Researcher: How does a binder grip a surface where lysines and arginines surround tyrosines, threonines and a proline? The target is an HTH psq-type domain-containing protein from Flavobacteriaceae, possibly just one domain of it, and the binder is an 80-residue minibinder.

Target sequence: MNTGKKSYQKVTLETKLFVVDQILNGQVSTNFASKKYDVPRTTISYWIRKYSTLVQQNTGMSKNDEIKV

Starting binder: SPPPASAEDIRIARGRIRRIMEAVKRNPDISKDEVKRMLRRALRYVSKPVLEELIFEQADGYPEYVVYIVFDALDDIMED

Computed backbone of the complex, before any changes:
């Protein structure tokens, strides 16, 4: 059938969060992620701006940080 | 050091950005070059880093296909 539109709207939230997590952990660069997922670097920067807090909350919230007592 | 953008320049740039986002929303087949030309007109008022920041401020209010088209053009602008 027809393949329809360009695929950049197919990036799922799960993929965006995974990509942001990889960048924040230093596993990949923004340039590498841009090429791998075929999205502009500005899109990667926007994902980081939009999702970095959520990603850190999901990975950090299971960590027990309240030892100060 | 270069002077910072005035509040008036920022207001004008925001209005220009809104028009770009709306134009792309109305015409998803708009060419990348046309979007770049509109972005360059906004650069008469603000620097590239300020333009990018103002676009990111508005991006949450638009469908992803609009945002993606604008960001594709913006990537070229930022690289220059």

Modeller: It has to accommodate charged, polar and nonpolar groups at close quarters. Every structure and outcome here is predicted, with no measurement behind it.

Researcher: Does the binder's Tyr68 to Phe mutant bind less well than the starting design?

Modeller: No, it is predicted to bind far better. On helix 4, tyrosine touches target Tyr8 and Pro40, while phenylalanine also reaches Lys6, Ser7 and Val39. Binder Ile30 and Lys32 gain hydrogen bonds to the target's N-terminal loop. Losing the hydroxyl probably lets the ring settle between the target's loops. This becomes the working design.

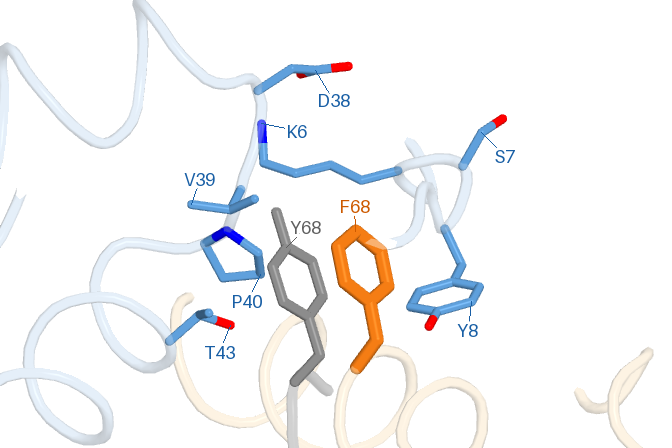
Tyr68 to Phe, with the old side chain gray, the new one orange, and target residues including Tyr8 and Pro40 blue. Dashes in these pictures mark polar contacts in a single prediction; some don't hold up in repeat predictions, and the text doesn't count them.

Researcher: Would Phe68 to Met hurt binding?

Modeller: Yes, it's predicted to hurt badly. No reliable bound arrangement emerges, which suggests that a flexible chain cannot replace the flat ring against target Tyr8 and Pro40.

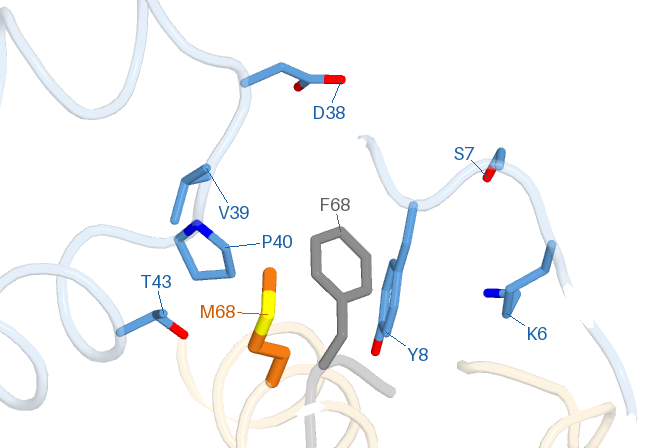
Phe68 to Met beside target Tyr8, Val39 and Pro40.

Researcher: Tell me whether Phe68 to Tyr with Asp75 to Thr improves affinity.

Modeller: No, predicted affinity drops sharply. The ring retains only target Ser7 and Tyr8. Further along helix 4, threonine hydrogen-bonds to target Thr42 but lacks aspartate's salt bridge and backbone hydrogen bond to Arg41. Either mutation could be responsible.

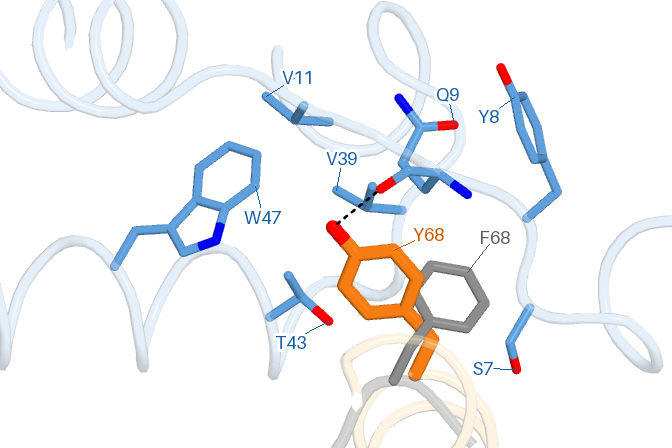
Phe68 to Tyr near target Ser7 and Tyr8.

Researcher: Does the Glu64 to Tyr mutant bind less well than the working design?

Modeller: Yes, far less well in the prediction. This helix 4 glutamate hydrogen-bonds to target Tyr8 and pairs with Lys16. Tyrosine yields no dependable complex, plausibly because the charge is gone and the ring needs more room.

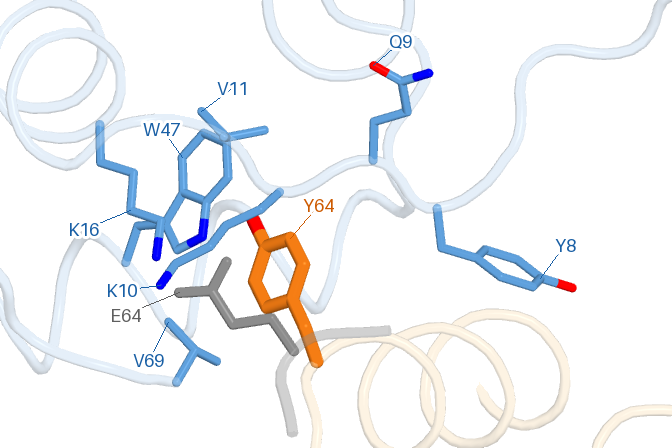
Glu64 to Tyr near target Tyr8 and Lys16.

Researcher: Would Phe68 to Tyr with Glu79 to Asp hurt how the binder sticks?

Modeller: No, little effect is expected, and the working design stays. The binder shifts, and the tyrosine leaves target Pro40 to hydrogen-bond with Lys16 and Trp47. Asp79, on helix 4, keeps the salt bridge to target Arg41. The new contacts may offset bonds lost at the target's N-terminal loop.

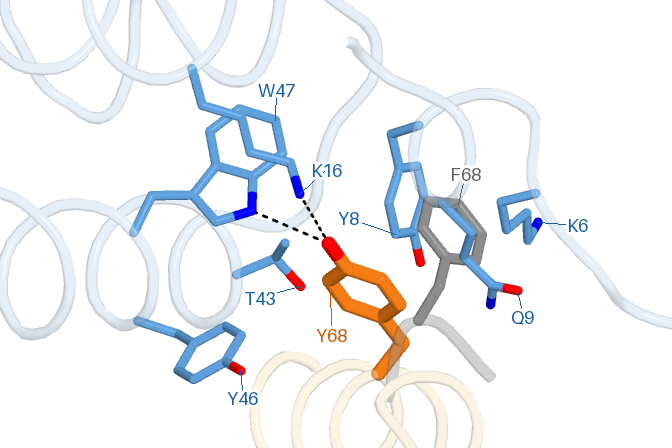
Phe68 to Tyr among target Tyr8, Lys16 and Trp47.

Researcher: Does Lys32 to Met with Asp72 to Tyr improve affinity?

Modeller: No, computed affinity falls steeply, and the binder's placement becomes uncertain. Lys32 on helix 2 and Asp72 on helix 4 hydrogen-bond to the target backbone at Gly4 and Lys6, respectively. Replacing both may release that loop.

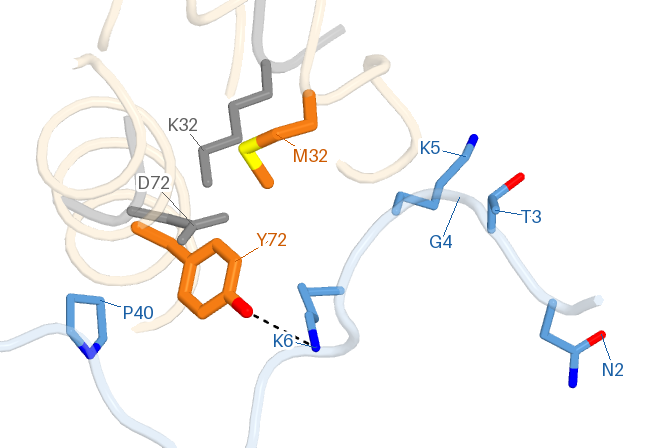
Lys32 to Met and Asp72 to Tyr near target Gly4, Lys5 and Lys6.

Researcher: Does the Phe56 to Ile mutant bind less well?

Modeller: Yes, predicted binding is much weaker. From helix 3, phenylalanine covers target Thr42, Ser45, Tyr46 and Arg49. Isoleucine reaches only Tyr46 and Arg49, apparently too short to span this stretch of helix.

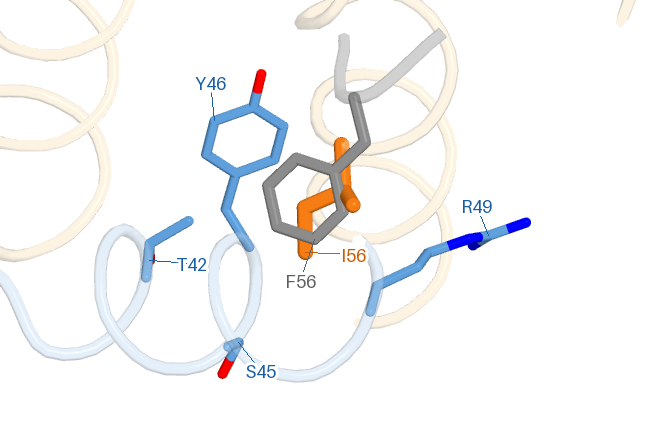
Phe56 to Ile beside target Thr42, Ser45, Tyr46 and Arg49.

Researcher: Would Lys36 to Arg with Met78 to Gln hurt?

Modeller: Yes, it's predicted to hurt greatly, leaving no trustworthy complex. Lys36 on helix 2 has no stable target contact, and Met78 on helix 4 only grazes target Thr42, so the contacts don't explain this.

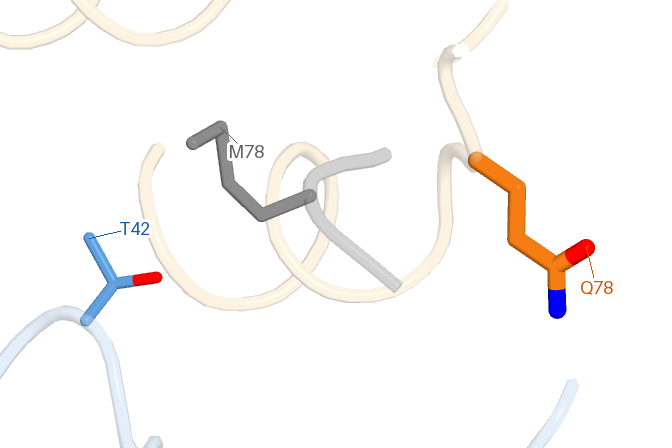
Met78 to Gln near target Thr42, with the mutant overlaid on the earlier design's pose.

Researcher: Tell me whether Phe71 to Arg improves affinity.

Modeller: No, modelled affinity plunges. This helix 4 ring rests against target Pro40, Thr42, Thr43 and Tyr46. Arginine gives no settled binding mode, perhaps because it buries a positive charge against an already basic target.

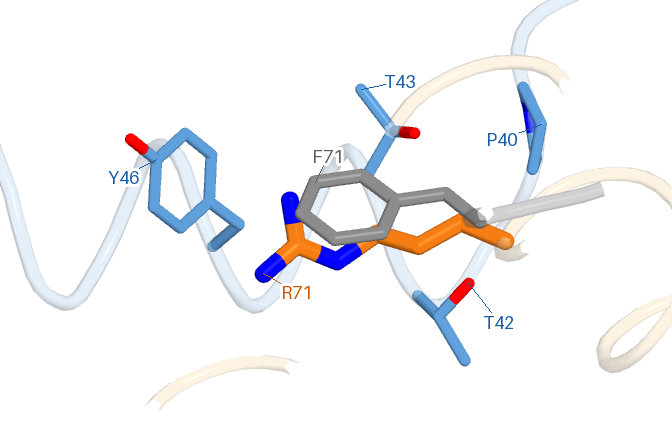
Phe71 to Arg among target Pro40, Thr42, Thr43 and Tyr46.

Researcher: Does the mutant with Ala59 to Ile and Glu64 to Arg bind less well?

Modeller: Yes, far less well by prediction, with no clear docking position. Ala59 on helix 3 lies against target Tyr46, where isoleucine may be too bulky. Arginine could also repel target Lys16, the glutamate's partner. The effects can't be separated.

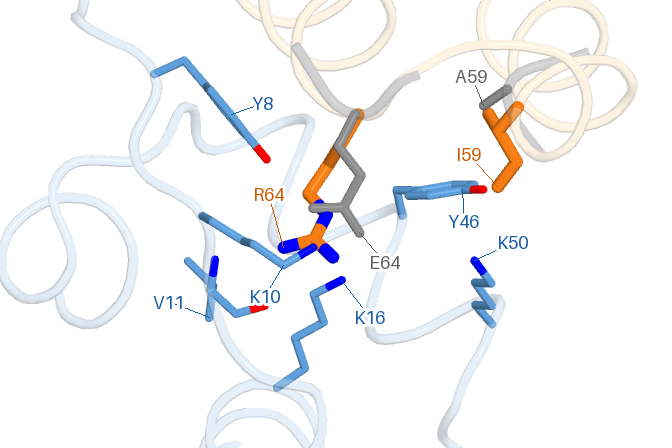
Ala59 to Ile and Glu64 to Arg, overlaid on the earlier pose, near target Tyr46 and Lys16.

Researcher: Would Asp33 to Lys with Asp60 to Asn hurt binding?

Modeller: Yes, it's predicted to hurt. On helix 3, Asn60 still hydrogen-bonds to target Tyr46, but the salt bridge to Lys50 becomes a hydrogen bond. Position 33, on helix 2, makes no lasting contact either way. Both mutations make the binder less negative, which may weaken its attraction.

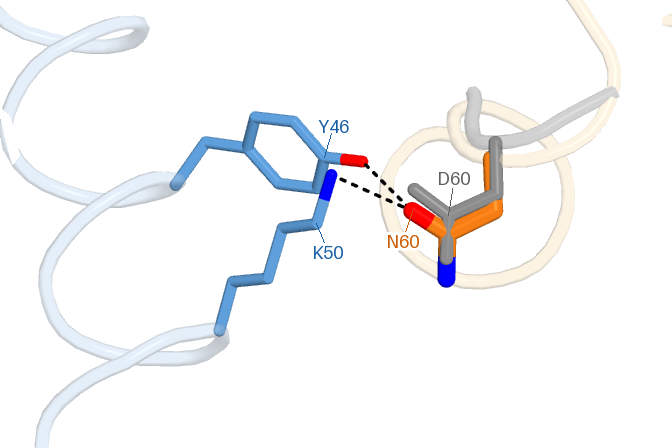
Asp60 to Asn beside target Tyr46 and Lys50.

Researcher: Does Phe56 to His with Tyr65 to Phe improve affinity?

Modeller: No, expected affinity drops a long way. Histidine loses the contact with target Thr42, while either ring at 65, on helix 4, touches target Tyr8. Binder Phe71 also loses target Thr43. The smaller, more polar histidine is a plausible cause, though it isn't isolated.

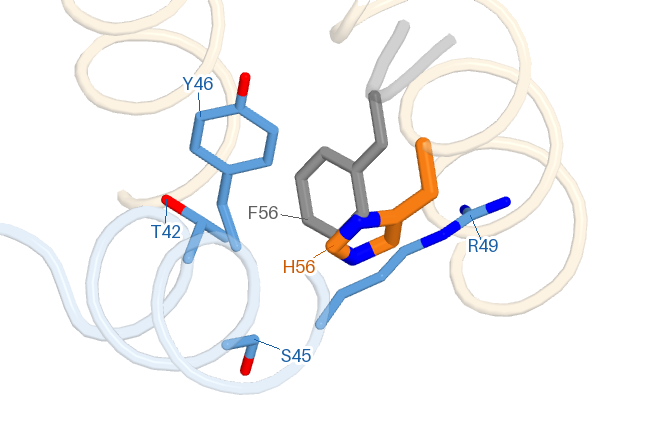
Phe56 to His beside target Thr42, Ser45, Tyr46 and Arg49.

Researcher: Does the mutant with Phe71 to Trp and Glu79 to Arg bind less well?

Modeller: Yes, computed binding is far weaker. Tryptophan keeps target Thr42 and Tyr46 but loses Pro40 and Thr43. Arginine replaces the salt bridge to target Arg41 with a like charge close by. Poor fit and repulsion may both contribute.

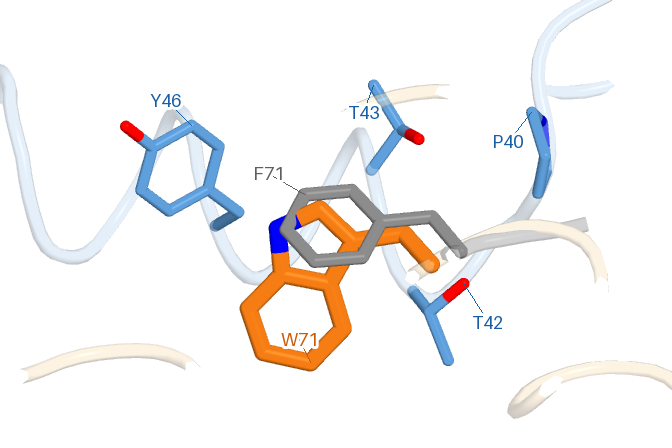
Phe71 to Trp among target Pro40, Thr42, Thr43 and Tyr46.

Researcher: Would Phe56 to Tyr with Glu79 to Asp hurt?

Modeller: No, it's actually predicted to help. Tyrosine stays against target Ser45, Tyr46 and Arg49 and hydrogen-bonds to the Thr42 backbone. The shorter acid still pairs with target Arg41. Neither mutation can take sole credit, and both enter the working design.

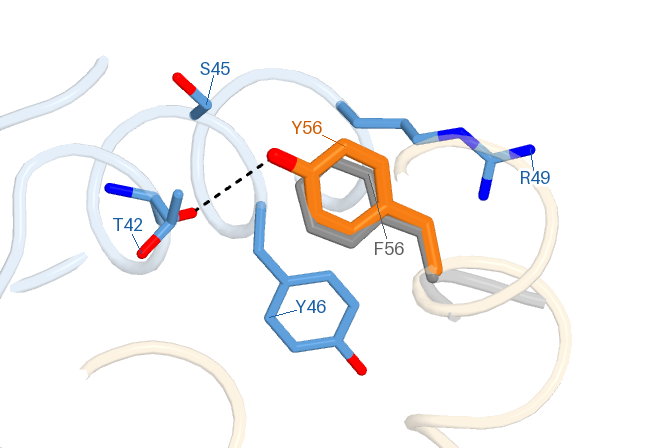
Phe56 to Tyr beside target Thr42, Ser45, Tyr46 and Arg49.

Researcher: Tell me whether Tyr56 to Phe with Val67 to Ala improves affinity.

Modeller: Yes, predicted affinity improves. Phenylalanine trades the hydrogen bond for packing against target Thr42. On helix 4, valine only brushes target Tyr46, and alanine has no regular contact. Binder Phe71 gains target Pro40, so the smaller residue may let its neighbors settle, though the mutations act together. Both are carried forward, along with Asp79.

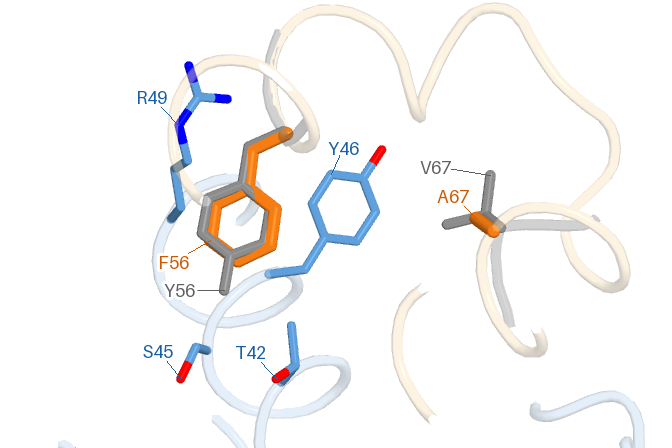
Tyr56 to Phe and Val67 to Ala near target Thr42 and Tyr46.

Researcher: Does the Lys36 to His mutant bind less well than this working design?

Modeller: Yes, it is modelled to bind less well. Lysine has no consistent partner, and histidine merely skims target Asn2. The cost seems indirect: binder Leu74 loses target Thr42, and binder Asp79 loses its salt bridge to target Arg41.

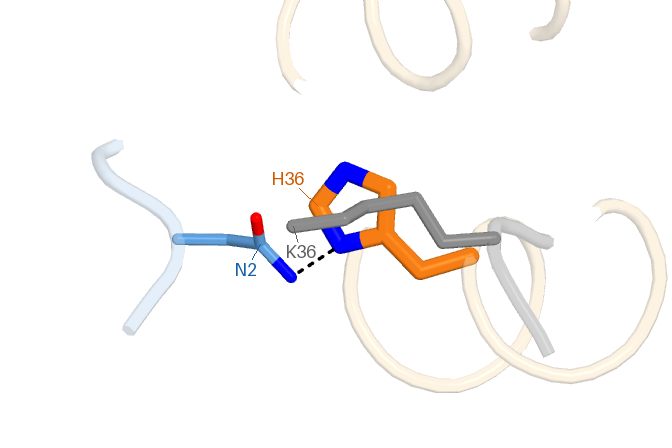
Lys36 to His near target Asn2.

Researcher: Would Ile20 to Val with Phe68 to Tyr hurt binding?

Modeller: Yes, a large loss is predicted. Position 20, on helix 1, stays outside the interface. Tyrosine hydrogen-bonds to target Trp47 but gives up Lys6, Ser7, Val39 and Pro40, and binder Pro28 and Ile30 lose their bonds to target Lys5. A looser hold on the loops may explain it, though valine could contribute.

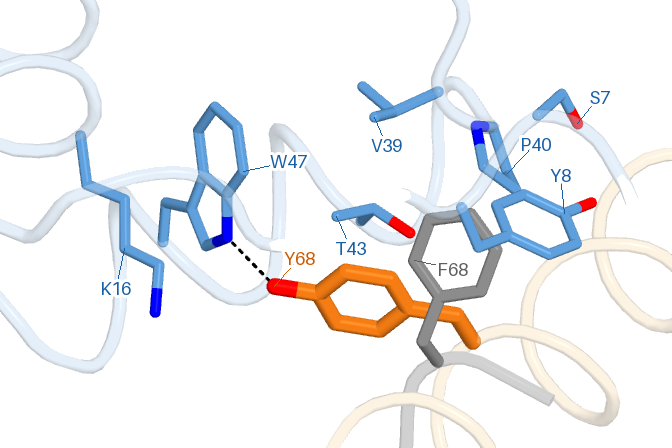
Phe68 to Tyr near target Tyr8, Thr43 and Trp47.

Researcher: Does Ala59 to Gln with Phe68 to Met improve affinity?

Modeller: No, predicted affinity falls heavily, and no convincing complex forms. Methionine again removes the ring from the target's loops, which may be enough to explain it. Whether glutamine also crowds target Tyr46 is unclear.

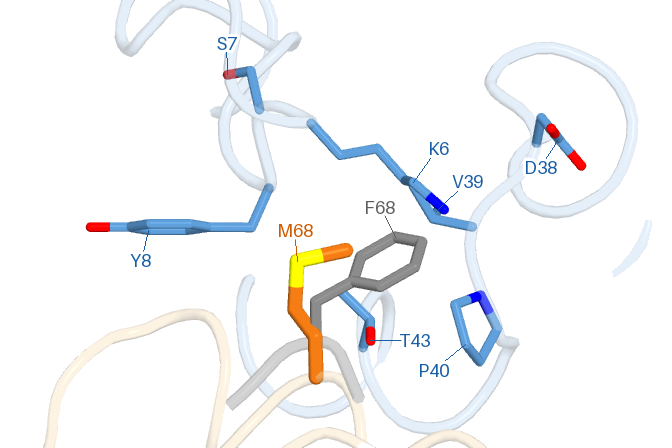
Phe68 to Met beside target Tyr8, Val39 and Pro40.

Researcher: Does the mutant with Glu53 to Trp and Glu64 to Val bind less well?

Modeller: Yes, expected binding is far poorer, and the binder can't be placed reliably. Glu53 on helix 3 pairs with target Arg49, and binder Glu64 with target Lys16. Hydrophobic replacements presumably leave those charges without partners.

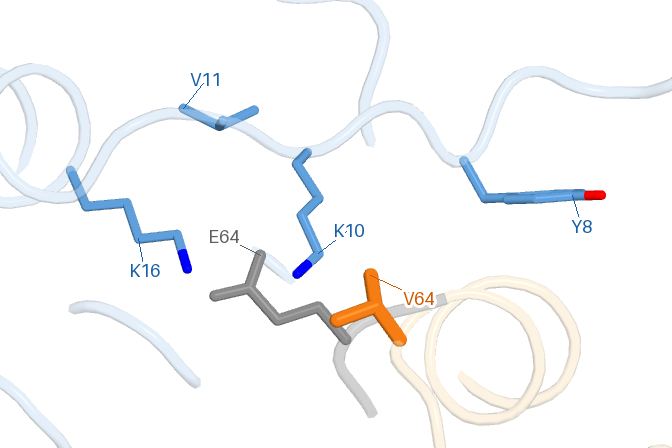
Glu64 to Val near target Tyr8 and Lys16.

Researcher: Which design is best overall?

Modeller: The one carrying Val67 to Ala, Tyr68 to Phe and Glu79 to Asp. It is predicted to bind far better than the start, with a confidently modelled interface.

Final binder: SPPPASAEDIRIARGRIRRIMEAVKRNPDISKDEVKRMLRRALRYVSKPVLEELIFEQADGYPEYVAFIVFDALDDIMDD

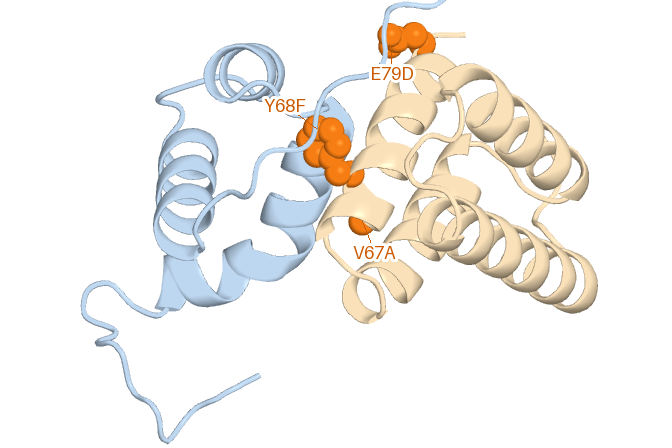
The whole final complex, with the target pale blue, the binder pale orange, and side chains that differ from the start as orange spheres.

Researcher: What does this target want from a binder?

Modeller: The predictions favor aromatic rings on binder helices 3 and 4, bordered by acids. Binder Phe68 fits between the target loops bearing Tyr8 and Pro40, binder Phe71 covers target Pro40, Thr42, Thr43 and Tyr46, and binder Phe56 extends that cover to target Arg49. Tyrosine also appears acceptable at 56. At 68 it usually fares much worse, breaking even only in a paired mutant with a shifted pose. The best design has small alanines at 59 and 67, though neither is examined alone.

Around the rings, the favored design pairs binder Glu53, Asp60, Glu64 and Asp79 with target Arg49, Lys50, Lys16 and Arg41, respectively, while binder Asp72 and Asp75 hydrogen-bond to the target backbone.

The clearest predicted things to avoid are isoleucine at 56, methionine at 68, arginine at 71 and tyrosine at 64. Paired mutants also argue against removing or reversing the acidic charges and against enlarging 59 or 71. Even binder Lys36, with no stable target contact, is best kept, since both mutants that replace it are predicted to bind less well.